The site on this target, a putative DNA-binding domain-containing protein from unclassified Gammaproteobacteria, mixes oily side chains with serines and charges of both signs. A binder has to cover the nonpolar surface while leaving the polar groups either a partner or access to water. Nothing here was measured: the structures and their effects on binding all come from computational prediction.

Target sequence: MTSLKILQNRFQKNILNNNSDIEKSILSSKNLSASEQMQIYQNSYSERIILAMMQDFPTLCDSIGESAFRSLVIDYLKEFPSTNFNLRYVGKNLGKFILQKDKSFIKFANLAKQEYAEIIQSQ

Starting 66-residue minibinder: SLPPEDREQAMYMRAYLMAGEIAKADTPEERERRIREAAEELRGTGIPPELLRRLMRFIIGRVYDR

The binder lays its first helix across several target helices and a loop carrying the target's S104 and F105. Each design is compared with the parent sequence, meaning the best one so far.

## Design 1: positions 9, 10 and 13

The replacements are Q to N at position 9, A to V at position 10 and M to F at position 13. Q9 hydrogen-bonds to the backbone of target S104 and leans on F108, A10 meets target S63 and F108, and M13 lies among target I64, L72, I98, F105 and F108. Predicted affinity is much lower. The binder shifts: N9 loses the hydrogen bond, V10 trades target S63 for I64, and F13 misses L72. No single replacement can be blamed from this design alone.

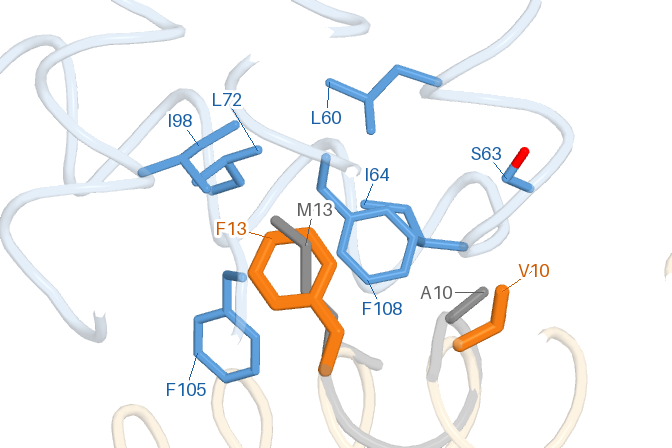
M to F at position 13 and A to V at position 10 near target I64, F105 and F108, with old side chains gray, new ones orange and target residues blue. The close-ups each come from a single predicted structure, whose polar contacts are dashed; only those that persist from model to model count as bonds in the text.

## Design 2: position 13

M to S at position 13 changes only the residue that reaches into the target's hydrophobic cluster. This is expected to reduce affinity sharply, and the model finds no reliable binding arrangement. A small polar serine probably leaves empty the space that methionine fills.

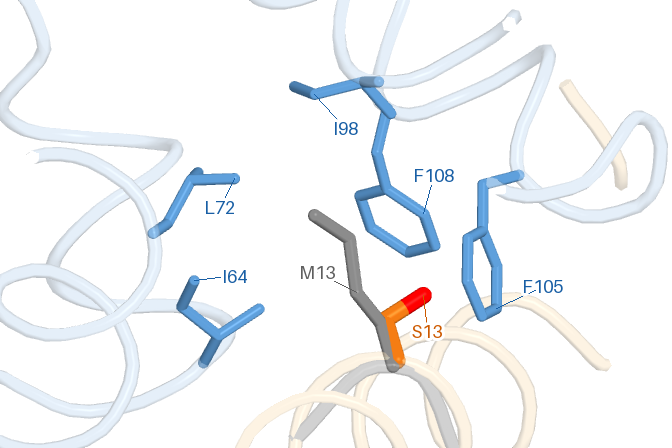
M to S at position 13, overlaid on the parent's pose, with target I64, L72, I98, F105 and F108.

## Design 3: positions 2, 6 and 9

This design combines L to Q at position 2, D to E at position 6 and Q to M at position 9. L2, in the opening loop, grazes target S63 and F108; D6 forms a salt bridge with target K107; Q9 bonds to the target backbone. It is expected to be a far weaker binder. Its placement is uncertain, and although methionine cannot make glutamine's hydrogen bond, any of the replacements could contribute.

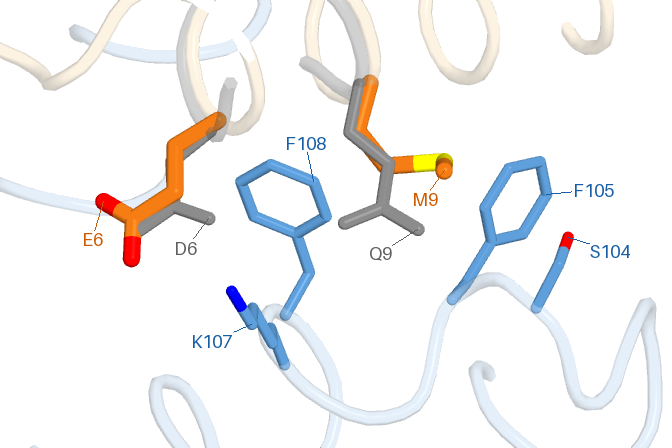
Q to M at position 9 and D to E at position 6, with target S104, F105, K107 and F108.

## Design 4: position 10

A to V at position 10 now comes alone, where alanine's methyl group sits against target S63 and F108. Predicted affinity is again much lower, with no dependable docking. The helix probably runs too close to the target for a branched side chain, which could be enough to account for design 1.

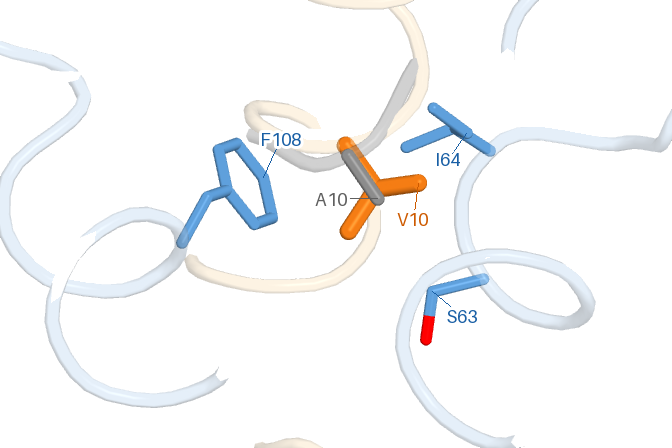
A to V at position 10, with target S63, I64 and F108.

## Design 5: position 6

D to P at position 6 replaces the acid paired with target K107. The replacement is expected to reduce affinity greatly, and the complex is no longer predicted with confidence. Proline cannot form the salt bridge and may also disturb the start of the helix.

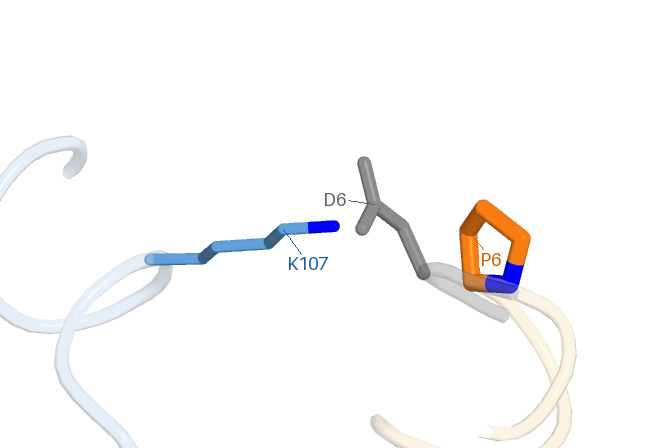
D to P at position 6, with target K107.

## Design 6: position 21

E to D at position 21 shortens a side chain that rests against target S71 and hydrogen-bonds to it, close to the like-charged target D75. The result is expected to be a weaker binder. D21 keeps the hydrogen bond and avoids D75 but no longer packs against S71. That lost contact, or aspartate's poorer fit in helices, may outweigh any relief from repulsion.

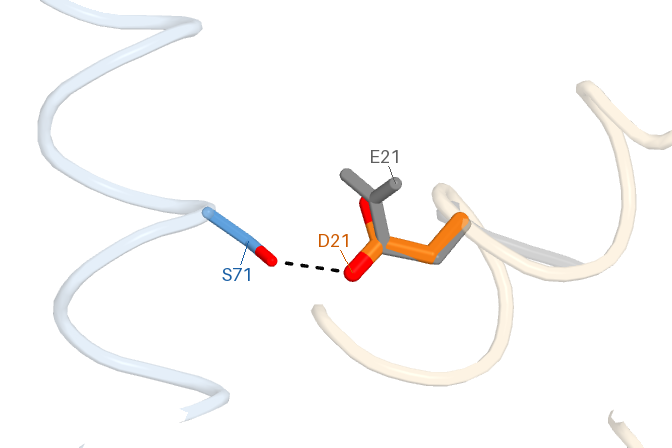
E to D at position 21, with target S71.

## Design 7: position 10

With A to F at position 10, a ring takes the place of the methyl facing target S63 and F108. Predicted affinity is far lower. No convincing complex emerges, which, taken with the valine result, suggests there is little room to spare here.

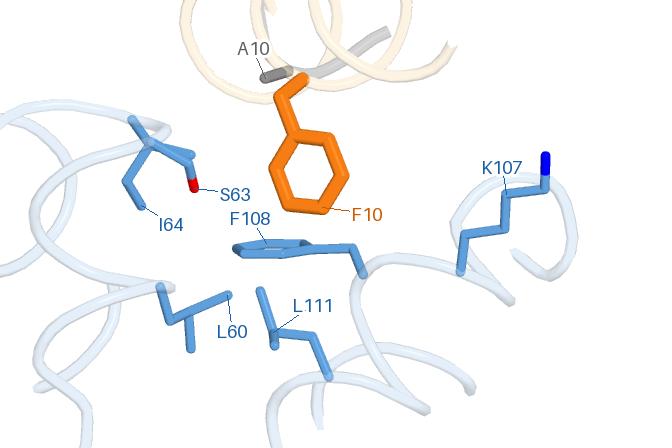
A to F at position 10, with target L60, S63, I64, K107, F108 and L111.

## Design 8: position 12

Y to M at position 12 alters a residue that only brushes target F105. This is expected to reduce affinity. Methionine makes the same glancing contact, so the contacts do not explain the loss.

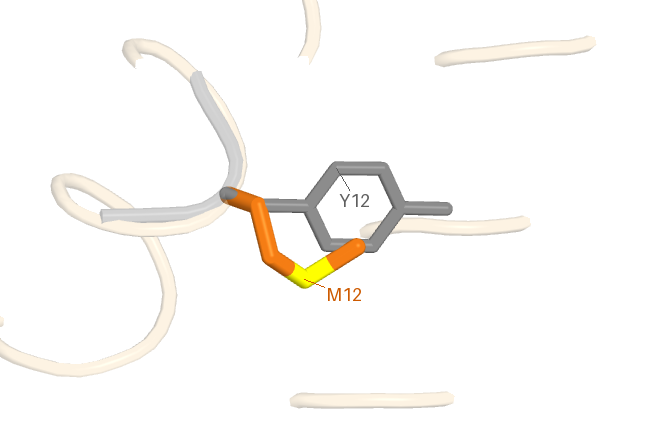
Y to M at position 12, with no target residue near enough to be drawn.

## Design 9: position 12

Y to V at position 12 puts a smaller, branched residue at the same margin beside target F105. Predicted affinity is essentially unchanged, and the parent sequence stays. Valine also just skims F105, so the aromatic ring seems dispensable in this background, though why methionine fares worse is unclear.

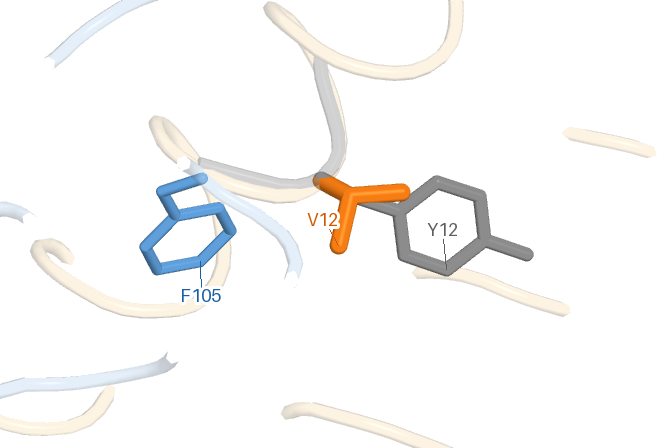
Y to V at position 12, with target F105.

## Design 10: positions 5, 14 and 16

Here the replacements are E to Q at position 5, R to K at position 14 and Y to S at position 16. E5 shares target K107 with binder D6. R14 hydrogen-bonds to the backbone of target I64 and touches I64 and A68, while Y16 lies against target K101 and F105. Predicted affinity is higher, and this becomes the parent sequence.

Q5 makes no lasting target contact, K14 preserves arginine's interactions, and S16 retains only target F105. Elsewhere, binder L2 settles against target S63, and R62 in the binder's third helix gains a salt bridge with target D102. A small reseating of the binder may explain the gain, but the credit cannot be divided among the replacements.

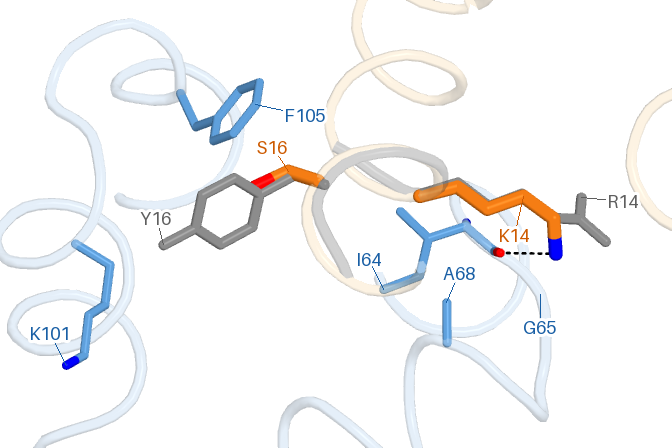
R to K at position 14 and Y to S at position 16, with target I64, G65, A68, K101 and F105.

## Design 11: position 13

M to S at position 13 returns in the new parent sequence, where methionine contacts target I64, I98, F105 and F108. The design is expected to be a much weaker binder and cannot be placed reliably. The apparent need for nonpolar bulk holds in both backgrounds.

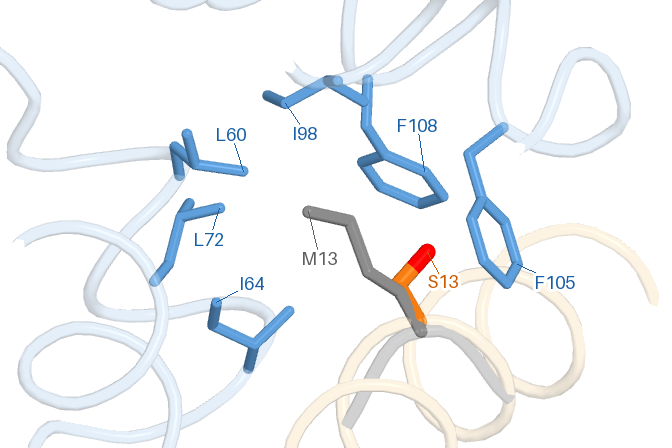
M to S at position 13, superimposed on the parent's pose, with target L60, I64, L72, I98, F105 and F108.

## Design 12: position 2

L to I at position 2 exchanges the loop residue lying against target S63 and F108 for its isomer. The replacement is expected to enhance affinity and is carried forward. Isoleucine touches the same partners, so the contacts give no explanation; branching nearer the backbone might steady the loop.

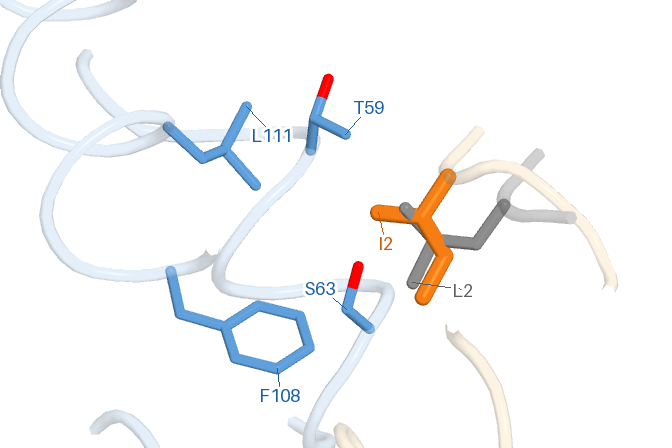
L to I at position 2, with target T59, S63, F108 and L111.

## Design 13: position 13

M to F at position 13 is made by itself, amid target I64, I98, F105 and F108. This design is expected to be a stronger binder and becomes the parent sequence.

The ring keeps those neighbors and also reaches target L60 and L72, while binder Y12 closes against target F105. Some contacts go: binder I2 leaves target F108, binder K14 leaves target A68, and binder E21 loses its hydrogen bond to target S71. Filling the hydrophobic cluster more completely seems to outweigh these losses. In design 1, the accompanying replacements or the different background probably hid the benefit.

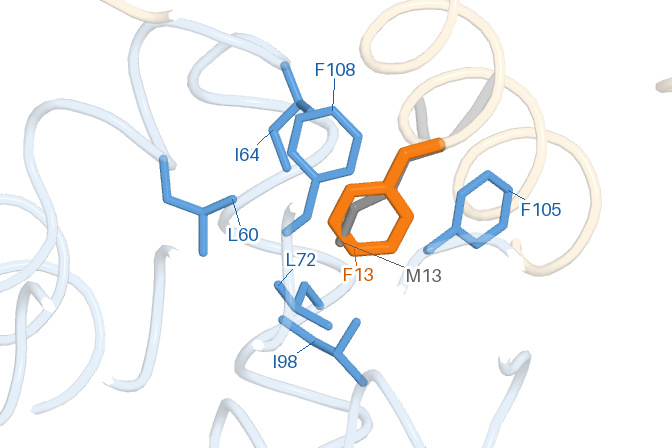
M to F at position 13, with target L60, I64, L72, I98, F105 and F108.

## Design 14: positions 17, 21 and 24

Farther along the helix come L to F at position 17, E to D at position 21 and K to E at position 24. L17 covers target A68 and L72, E21 rests on target S71, and K24 pairs with target D75 near the like-charged K78. Predicted affinity is much lower, and the binding geometry becomes uncertain. The ring may crowd the surface and E24 may repel target D75, but their effects cannot be separated from that of D21, already unfavorable in design 6.

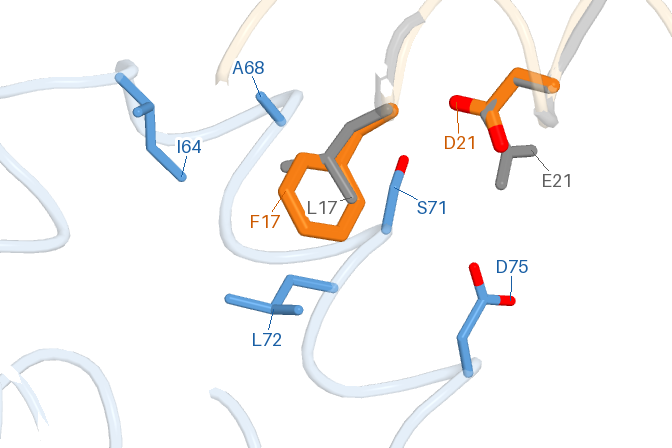
L to F at position 17 and E to D at position 21, overlaid on the parent's pose, with target I64, A68, S71, L72 and D75.

## Design 15: position 6

D to E at position 6 adds one methylene to the acid that pairs with target K107. It is expected to reduce affinity substantially. E6 loses the salt bridge and merely grazes target F108, while binder Q9 loses its bond to the backbone of target S104. Reach evidently matters as well as charge, and this replacement may also have hurt design 3.

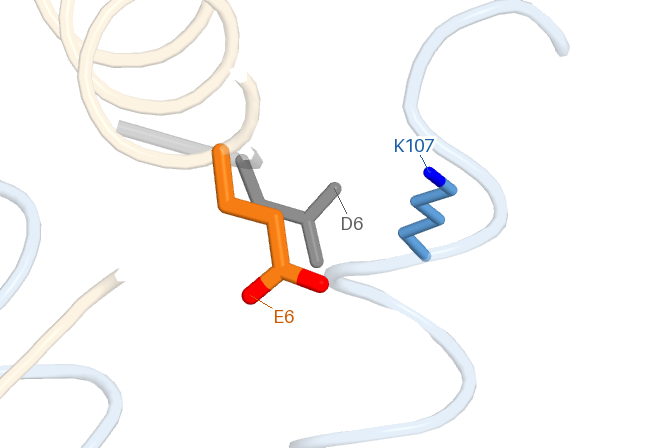
D to E at position 6, with target K107.

## Design 16: positions 12, 14 and 21

This design brings together Y to L at position 12, K to P at position 14 and E to R at position 21. Y12 contacts target F105, K14 touches target I64 and bonds to its backbone, and E21 lies by target S71 and D75. A far weaker binder is expected, with no trustworthy placement. Proline is a plausible cause, since it removes the hydrogen bond donor and interrupts the helix, but it is not isolated here.

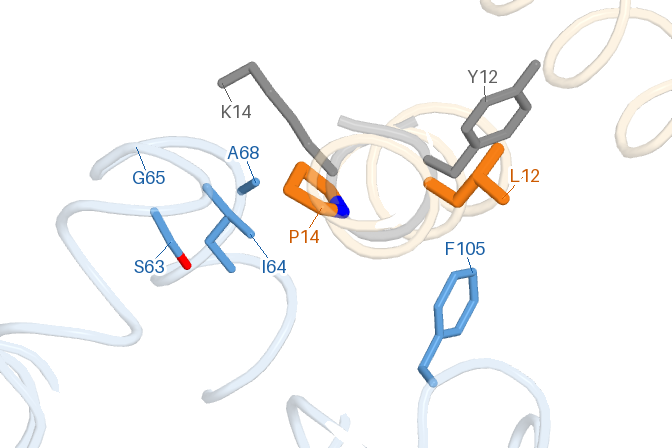
K to P at position 14 and Y to L at position 12, superimposed on the parent's pose, with target S63, I64, G65, A68 and F105.

## Design 17: positions 10, 12 and 24

The replacements are A to P at position 10, Y to W at position 12 and K to H at position 24. The old residues meet target S63 and F108, target F105, and target D75, respectively. Predicted affinity is far lower, and the model settles on no reliable complex. Proline may distort the helix, tryptophan adds bulk, and a mostly neutral histidine is a poor partner for target D75; any of these could matter.

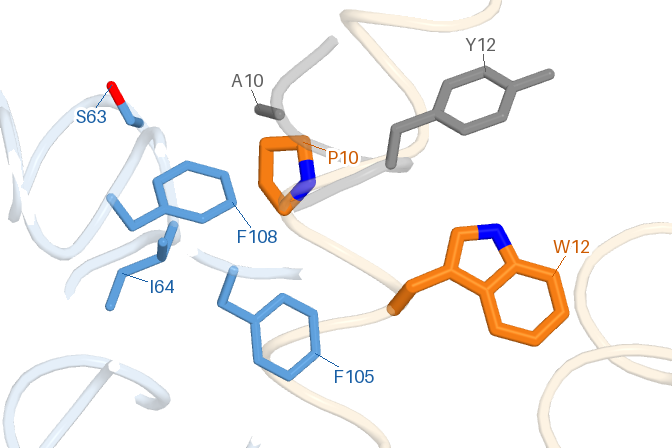
A to P at position 10 and Y to W at position 12, with target S63, I64, F105 and F108.

## What the target wants

The best sequence is design 13, which carries Q5, K14 and S16 from design 10, I2 from design 12, and F13. Its interface is confidently modelled, and its predicted affinity is much higher than that of the starting design.

Final sequence: SIPPQDREQAMYFKASLMAGEIAKADTPEERERRIREAAEELRGTGIPPELLRRLMRFIIGRVYDR

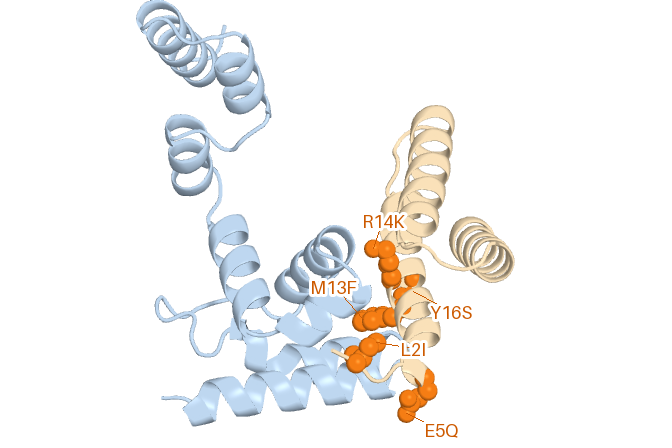
The final complex, with the target pale blue, the binder pale orange and side chains that differ from the start as orange spheres.

The predictions favor a large hydrophobic residue at binder position 13, with phenylalanine the best tried, filling the cluster of target L60, I64, L72, I98, F105 and F108. Beside it they favor tiny alanine at position 10. At position 6 they favor aspartate, whose length suits target K107, and at position 2 isoleucine over leucine. Glutamate does better than aspartate at position 21, while position 12 accepts valine as readily as tyrosine in the starting background.

Other binder contacts are worth preserving, although none is tested alone: Q9 and K14 donate hydrogen bonds to the target backbone, L17 covers target A68 and L72, and K24 and R62 pair with target D75 and D102. The predictions argue against serine at position 13, added bulk at position 10 and a longer acid at position 6, and every design with a new proline in the contact helix is expected to bind much more weakly.